Interviewer: The target is a DUF433 domain-containing protein from the Patescibacteria group: MKSNIVKDPDILEGTPVVLGTRIPVSRILFLFKQGYTIDEISLEYPQLSEKIVASVLEEIAENYGSKTA

The starting antibody Fv has heavy (H:) and light (L:) chains, each numbered sequentially: VH: QITLKESGPTLVKPTQTLTLTCSFSGFSLSTPGVHVGWIRQPPGKALEWLALINYQGHTLHTTSLKTRLTISKDTSKNQVVLTMTNMDPVDTATYYCARHTALGDSVDHVFDIWGQGTTVTVSS VL: ELVLTQPPSVSAAPGQKVTISCSGSSSNSGILEVSWYQQLPGTAPKLLIYDNSKRPSGIPDRFSGSKSGTSATLGITGLQTGDEADYYCGTRDLMSWNTVFGGGTELTVL

Folding the sequences together gives this model.
Amino acid sequence: MKSNIVKDPDILEGTPVVLGTRIPVSRILFLFKQGYTIDEISLEYPQLSEKIVASVLEEIAENYGSKTA
Amino acid sequence: QITLKESGPTLVKPTQTLTLTCSFSGFSLSTPGVHVGWIRQPPGKALEWLALINYQGHTLHTTSLKTRLTISKDTSKNQVVLTMTNMDPVDTATYYCARHTALGDSVDHVFDIWGQGTTVTVSS
Amino acid sequence: ELVLTQPPSVSAAPGQKVTISCSGSSSNSGILEVSWYQQLPGTAPKLLIYDNSKRPSGIPDRFSGSKSGTSATLGITGLQTGDEADYYCGTRDLMSWNTVFGGGTELTVL
């Protein structure tokens, strides 16, 4: 399954962004850590559907979960 | 027409709490993606961002002052309130409120409409 | 802690062009979108440039902006005495989402 997170040198100098947008993944993670719900994040960034926001957060969580304790 | 106006005391004694109200018209803080923020400017010095509140009530504060600042809103009155505790003469400044929104397809918000500012002097 | 550095002052004659730089600290991940604000004497700041290079309605095209890496530039051509003001760059810190302003640049038209 293709990732919704992209690093492209021509987009924000390679900052990880959501596929098809210029929205940094770090912004989504920051909002989530501040207690924003998925729908609140989607309202802040209307370019992102709730499904895409959920997918990005899941991908981040899987990366943390791929590191064994 | 979009306007914001700051109100509150112009003279505060050291250690007192400052309360400023931003009253705005021409937009609603219930609109998704709209924020209101506070910025101050000491006489002859640079702008300093203080705090922000969004349409959902989430807040941000400048790191150096976060224990002294509280920002709240009353959406039905089109008002945002900033409270700053333990005032000191170095806090003498003009205080602005401003609308904060993402224009066009921008990723980040900017302060697109500003109030005229209110000057607060902190003096014994 | 992201810091935006601007020259304290610049000057040029009427009709000339001037540029004002805004440099971000290199210790943070990149600066995404830079805005510029004009503050005429005795007035509140006014948004001049957003998203690095875009102008709000009512801002003449002799004001321009650009960004390369952690540096941004405001350009003013056809300089007028009414352009004498303080100019601030601004951005949101990528890590904290806090707003950061530059120290400001005083433009004198001589």

All structures and binding outcomes here are computed, not measured.

The first change is H:Ala102 to Met, in CDR-H3, where alanine makes no consistent target contact. What happens to binding?

Designer: It likely goes up. Methionine rests against the target's Tyr45, and H:Val107 gains a backbone hydrogen bond to that tyrosine. The longer side chain probably reaches a surface that alanine cannot. This mutant becomes the parent, the design that further changes build on.

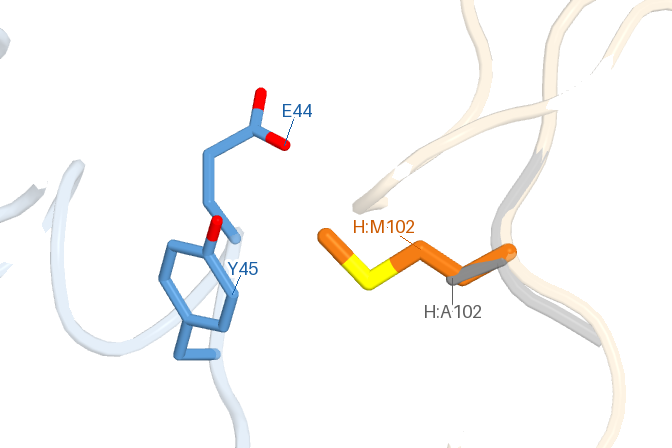
H:Ala102 to Met beside target Glu44 and Tyr45, with the old side chain gray, the new one orange and target residues blue. Here and below, any dashes link polar atoms that lie close in one sampled model; the text follows the consensus of the predictions, so the two can differ.

Interviewer: L:Leu94, in CDR-L3, lies against target Pro24. Would the L:Leu94 to Ser mutant bind the target better or worse than the parent?

Designer: Neither; it is predicted to be about the same. Serine only grazes target Arg27, and L:Leu32 loses contact with target Leu12. The lost packing seems to cost little here. The parent keeps leucine.

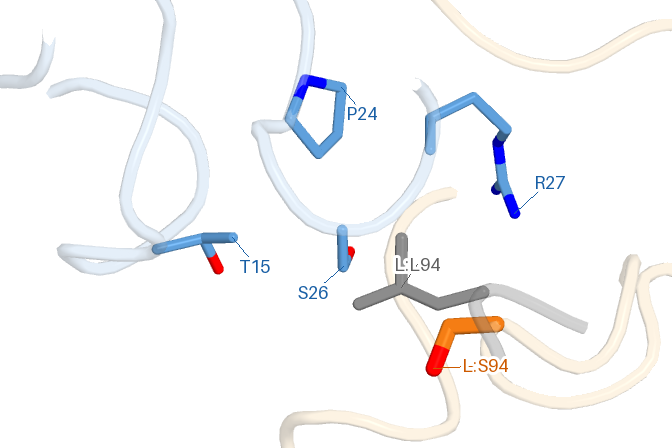
L:Leu94 to Ser, with target Thr15, Pro24, Ser26 and Arg27.

Interviewer: H:His58, in CDR-H2, touches target Tyr36 and hydrogen-bonds to target Glu40. Does the H:His58 to Lys mutant lose affinity?

Designer: No, it gains predicted affinity. Lysine keeps the Tyr36 contact and forms a salt bridge with Glu40. Its full positive charge probably suits that carboxylate better than a mostly neutral histidine does, though contacts elsewhere also rearrange. This is the new parent.

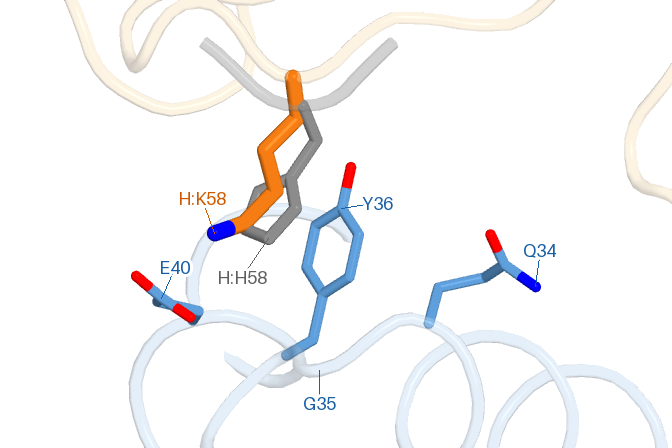
H:His58 to Lys, with target Gln34, Gly35, Tyr36 and Glu40.

Interviewer: Nearby, H:Gln56 both packs against target Glu40 and hydrogen-bonds to it. What happens to binding with H:Gln56 to Thr?

Designer: It likely goes down. Threonine still touches Glu40 but loses the hydrogen bond, perhaps because its hydroxyl lacks the reach of glutamine's amide. H:Asp108 also loses its hold on target Tyr45. Glutamine stays.

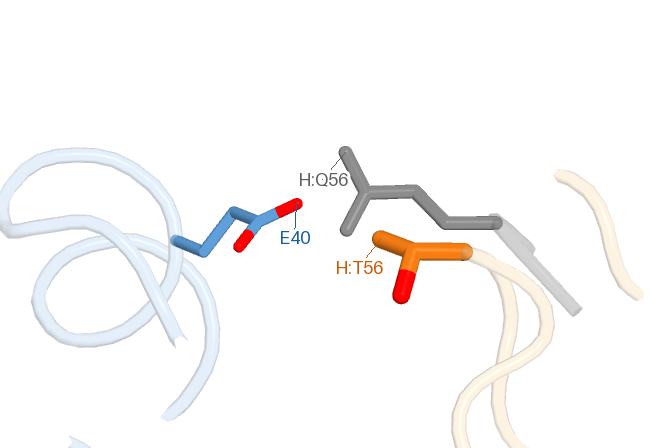
H:Gln56 to Thr, with target Glu40.

Interviewer: Next, H:Met102 to Tyr comes with L:Arg92 to Val. The methionine sits against target Tyr45, while the CDR-L3 arginine brushes target Arg27 and Tyr45. Would this mutant bind better or worse than the parent?

Designer: Far worse, by prediction. Tyrosine only skims target Glu44, and valine hardly reaches Arg27. CDR-L3 also loses backbone hydrogen bonds to target Ser26 and Arg27. A rigid ring may fit poorly where methionine can flex, but either change could be responsible. Neither is kept.

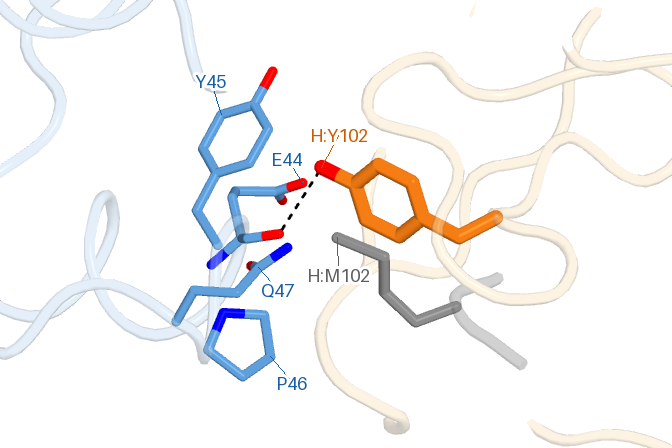
H:Met102 to Tyr, with target Glu44, Tyr45, Pro46 and Gln47.

Interviewer: In the current parent, L:Leu94 contacts target Thr15 and Pro24, with backbone hydrogen bonds to target Ser26 and Arg27. Does L:Leu94 to Ser lose affinity in this setting?

Designer: Yes, modelled affinity is lost. Serine retains only a faint contact with Arg27. Leucine is more engaged in this parent than in the earlier one, which may be why removing it now has a cost. The parent stands.

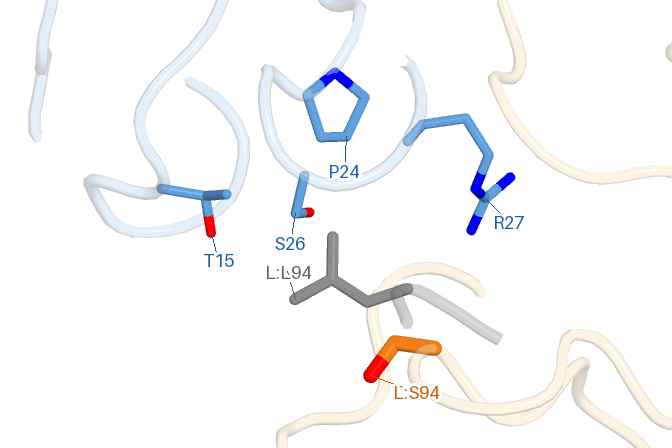
L:Leu94 to Ser beside target Thr15, Pro24, Ser26 and Arg27.

Interviewer: H:Asp108, in CDR-H3, lies against target Tyr45 and hydrogen-bonds to it. What happens with H:Asp108 to Ser?

Designer: Binding likely drops sharply. No reliable bound arrangement emerges, so there are no new contacts to interpret. The carboxylate may help position the loop against the target, and it stays.

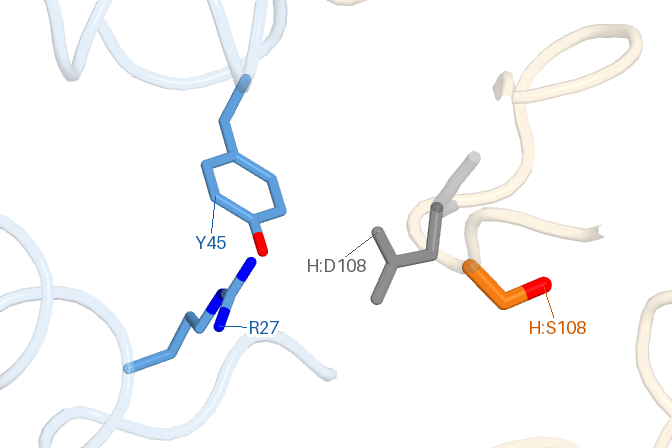
H:Asp108 to Ser, with target Arg27 and Tyr45.

Interviewer: Now take H:Gly33 to Lys in CDR-H1 with H:Tyr55 to Met in CDR-H2. Glycine lightly touches target Leu43 and Glu44, and tyrosine grazes target Glu40 and Leu43. How would this mutant compare with the parent?

Designer: It is expected to bind far worse. Lysine reaches target Pro46, methionine finds no lasting contact, and H:Pro32 comes away from Leu43. Replacing glycine with a long side chain may disturb the loop, but the two effects cannot be separated. Both changes are dropped.

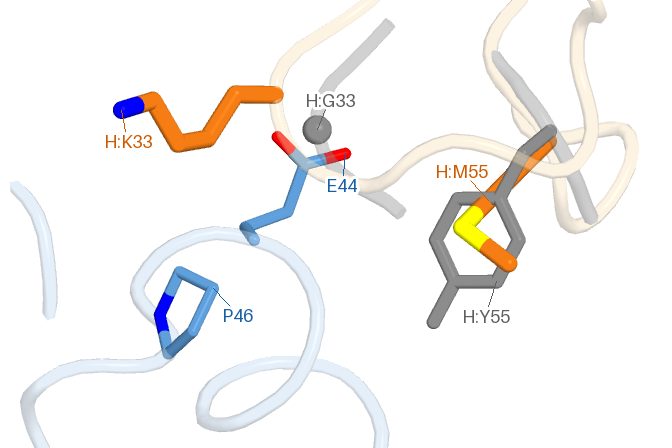
H:Gly33 to Lys and H:Tyr55 to Met near target Glu44 and Pro46, with the old binder laid onto the new pose.

Interviewer: H:His109, in CDR-H3, packs against target Glu44 and hydrogen-bonds to it. Does H:His109 to Lys lose affinity?

Designer: Yes, the predicted loss is large, and the complex cannot be modelled with confidence. A positive charge beside glutamate sounds attractive, but histidine's shape or bonding geometry may matter more. Histidine stays.

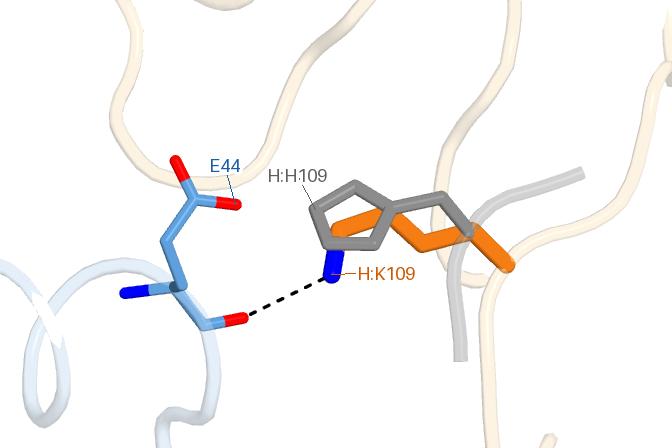
H:His109 to Lys, with target Glu44.

Interviewer: Next is H:His35 to Glu, in CDR-H1, together with L:Leu94 to Ser. Histidine touches and hydrogen-bonds to target Glu44, while leucine still engages target Thr15, Pro24, Ser26 and Arg27. What happens to binding?

Designer: It likely goes up. The local contacts don't explain this: glutamate sits near the like-charged Glu44, and serine just brushes Ser26. However, the binder shifts. H:Tyr55 gains a hydrogen bond to Glu44, H:Val107 meets target Ile23 and L:Leu32 meets Thr15, which may outweigh the hydrogen bonds lost elsewhere.

Serine alone is unfavorable in the same parent, so glutamate appears to help in its presence, though its effect alone is unknown. Both changes enter the new parent.

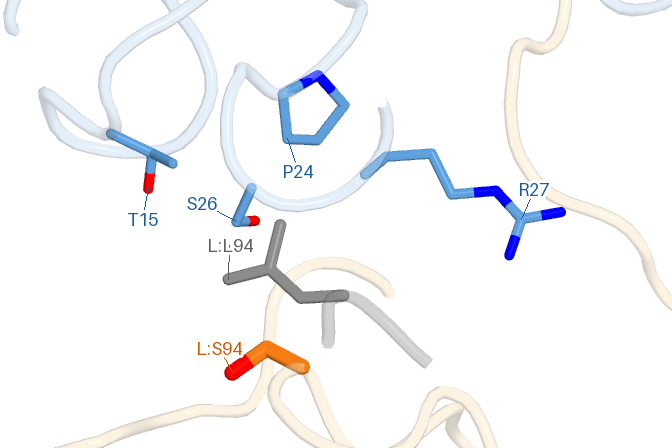
L:Leu94 to Ser near target Thr15, Pro24, Ser26 and Arg27.

Interviewer: H:Asn54, in CDR-H2, hydrogen-bonds to target Tyr36. Would the H:Asn54 to Val mutant bind better or worse than this parent?

Designer: Far worse, in the prediction. Valine makes only marginal contact with Tyr36, and H:Tyr55 loses its bond to target Glu44. Valine's side chain cannot hydrogen-bond, which probably deprives the loop of an anchor. Asparagine stays.

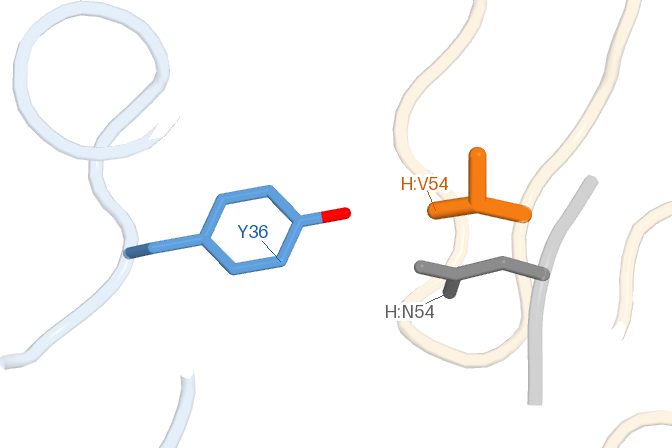
H:Asn54 to Val, with target Tyr36.

Interviewer: H:Met102 now rests against target Glu44 and Tyr45. Does H:Met102 to Asn lose affinity?

Designer: Yes, computed affinity falls steeply. Asparagine holds no stable contact, and L:Leu32 separates from target Thr15 and Pro24. Like alanine, asparagine is probably too short, and its polarity may suit the tyrosine ring poorly. Methionine stays.

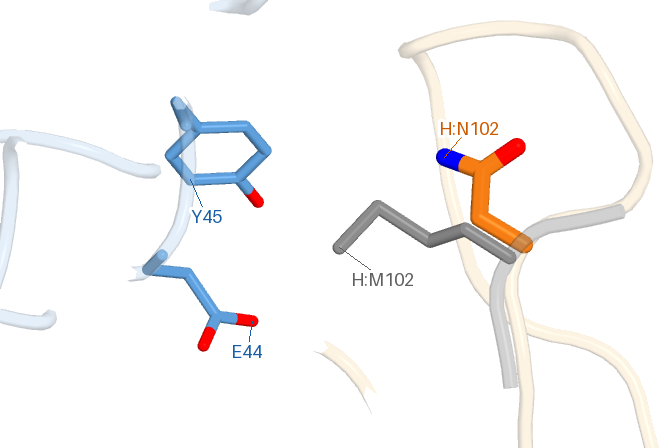
H:Met102 to Asn, with target Glu44 and Tyr45.

Interviewer: H:Pro32, in CDR-H1, sits against target Leu43, and L:Ser94 grazes target Ser26. What happens with H:Pro32 to Leu plus L:Ser94 to His?

Designer: Binding likely falls a long way. Each new residue keeps its predecessor's contact, but L:Leu32 loses target Thr15 and Pro24. The cost may be indirect, and this pair alone cannot assign it to either change. The parent stands.

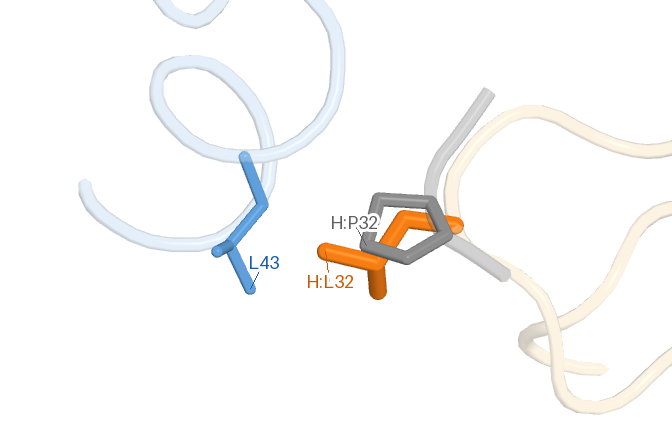
H:Pro32 to Leu, with target Leu43.

Interviewer: L:Arg92 now lies near target Arg27, another positive charge. Would the L:Arg92 to Glu mutant bind the target better or worse than the parent?

Designer: It is predicted to bind worse. Glutamate makes no salt bridge with Arg27, or any consistent target contact. Other contacts rearrange, with packing lost at target Ile23 and Leu12. Arginine may support the surrounding loops despite its charge, and it stays.

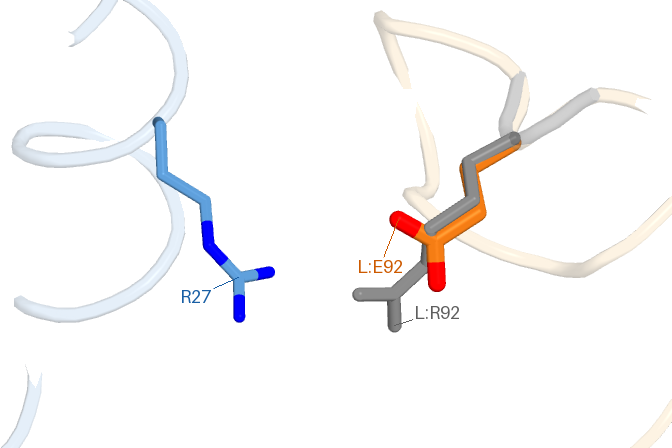
L:Arg92 to Glu, with target Arg27.

Interviewer: Consider H:Pro32 to Leu alone, again replacing the proline against target Leu43. Does this mutant lose affinity?

Designer: Yes, a large loss is predicted even without the light-chain change. Leucine still meets Leu43, and although L:Glu33 loses target Leu12, the contacts hardly explain so large a drop. Proline's constrained backbone may set the loop's shape. It stays.

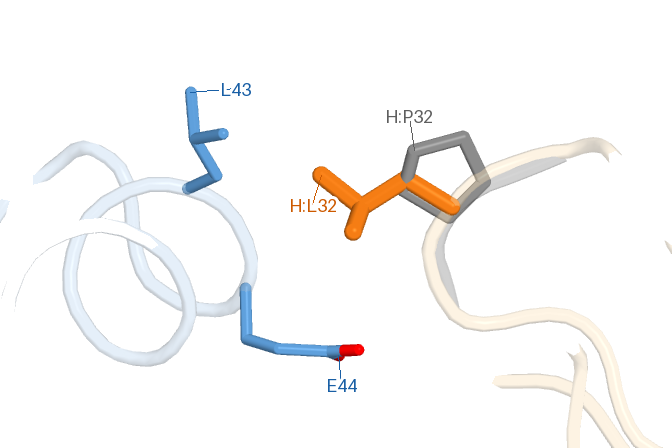
H:Pro32 to Leu near target Leu43 and Glu44, with the old binder laid onto the new pose.

Interviewer: In this parent, H:His109 only brushes target Arg27 and Glu44. What happens with H:His109 to Asn?

Designer: Binding likely goes far down, so histidine stays. Asparagine has no persistent target contact, though there is little to lose. Together with the lysine result, this suggests that the histidine ring helps shape CDR-H3.

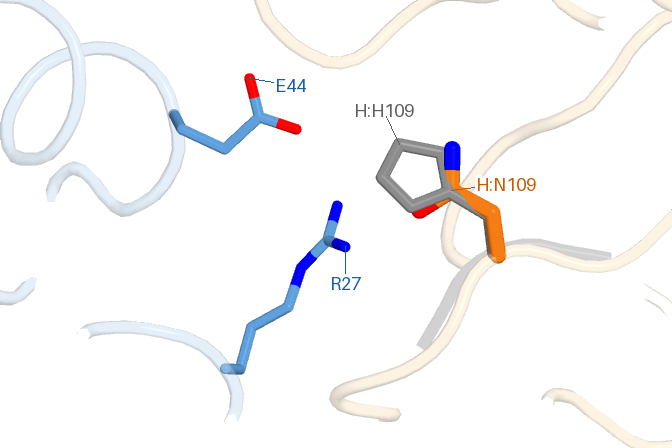
H:His109 to Asn, with target Arg27 and Glu44.

Interviewer: Which design is best overall?

Designer: The one combining H:Ala102 to Met, H:His58 to Lys, H:His35 to Glu and L:Leu94 to Ser. It is predicted to bind far better than the start, and its interface is modelled with confidence. Its sequence is: VH: QITLKESGPTLVKPTQTLTLTCSFSGFSLSTPGVEVGWIRQPPGKALEWLALINYQGKTLHTTSLKTRLTISKDTSKNQVVLTMTNMDPVDTATYYCARHTMLGDSVDHVFDIWGQGTTVTVSS VL: ELVLTQPPSVSAAPGQKVTISCSGSSSNSGILEVSWYQQLPGTAPKLLIYDNSKRPSGIPDRFSGSKSGTSATLGITGLQTGDEADYYCGTRDSMSWNTVFGGGTELTVL

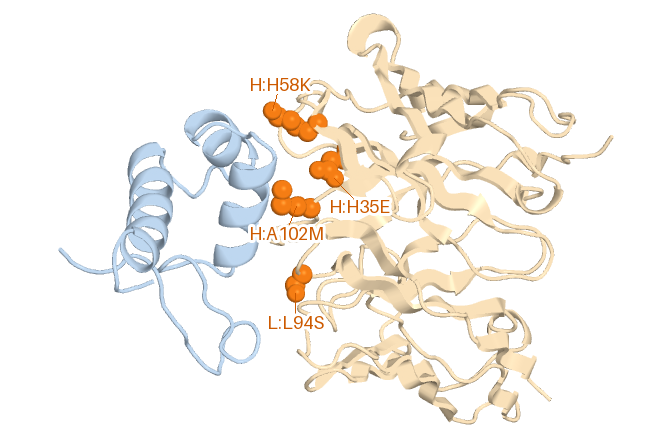
The whole final complex, with the target pale blue, the binder pale orange and side chains that differ from the start as orange spheres.

Interviewer: What does this target want from a binder?

Designer: The predictions favor a heavy chain fitted to the target's stretch from Tyr36 to Tyr45. That means a long, flexible, nonpolar side chain at H:102 against Tyr45, a positive charge at H:58 for Glu40, and hydrogen-bonding amides at H:54 and H:56 for Tyr36 and Glu40. H:Leu60 and L:Trp97 cover target Phe30, and L:Leu32 covers target Pro24, though no mutant tests these directly.

They also favor keeping H:Pro32, H:Asp108, H:His109 and L:Arg92, even where direct contact is slight. H:Glu35 and L:Ser94 are supported only as a pair. The predictions disfavor shortening H:Met102, removing those amides, or choosing a residue solely because an opposite charge lies nearby. Charge matching appears to help at H:58, where a salt bridge forms, but not at H:109 or L:92.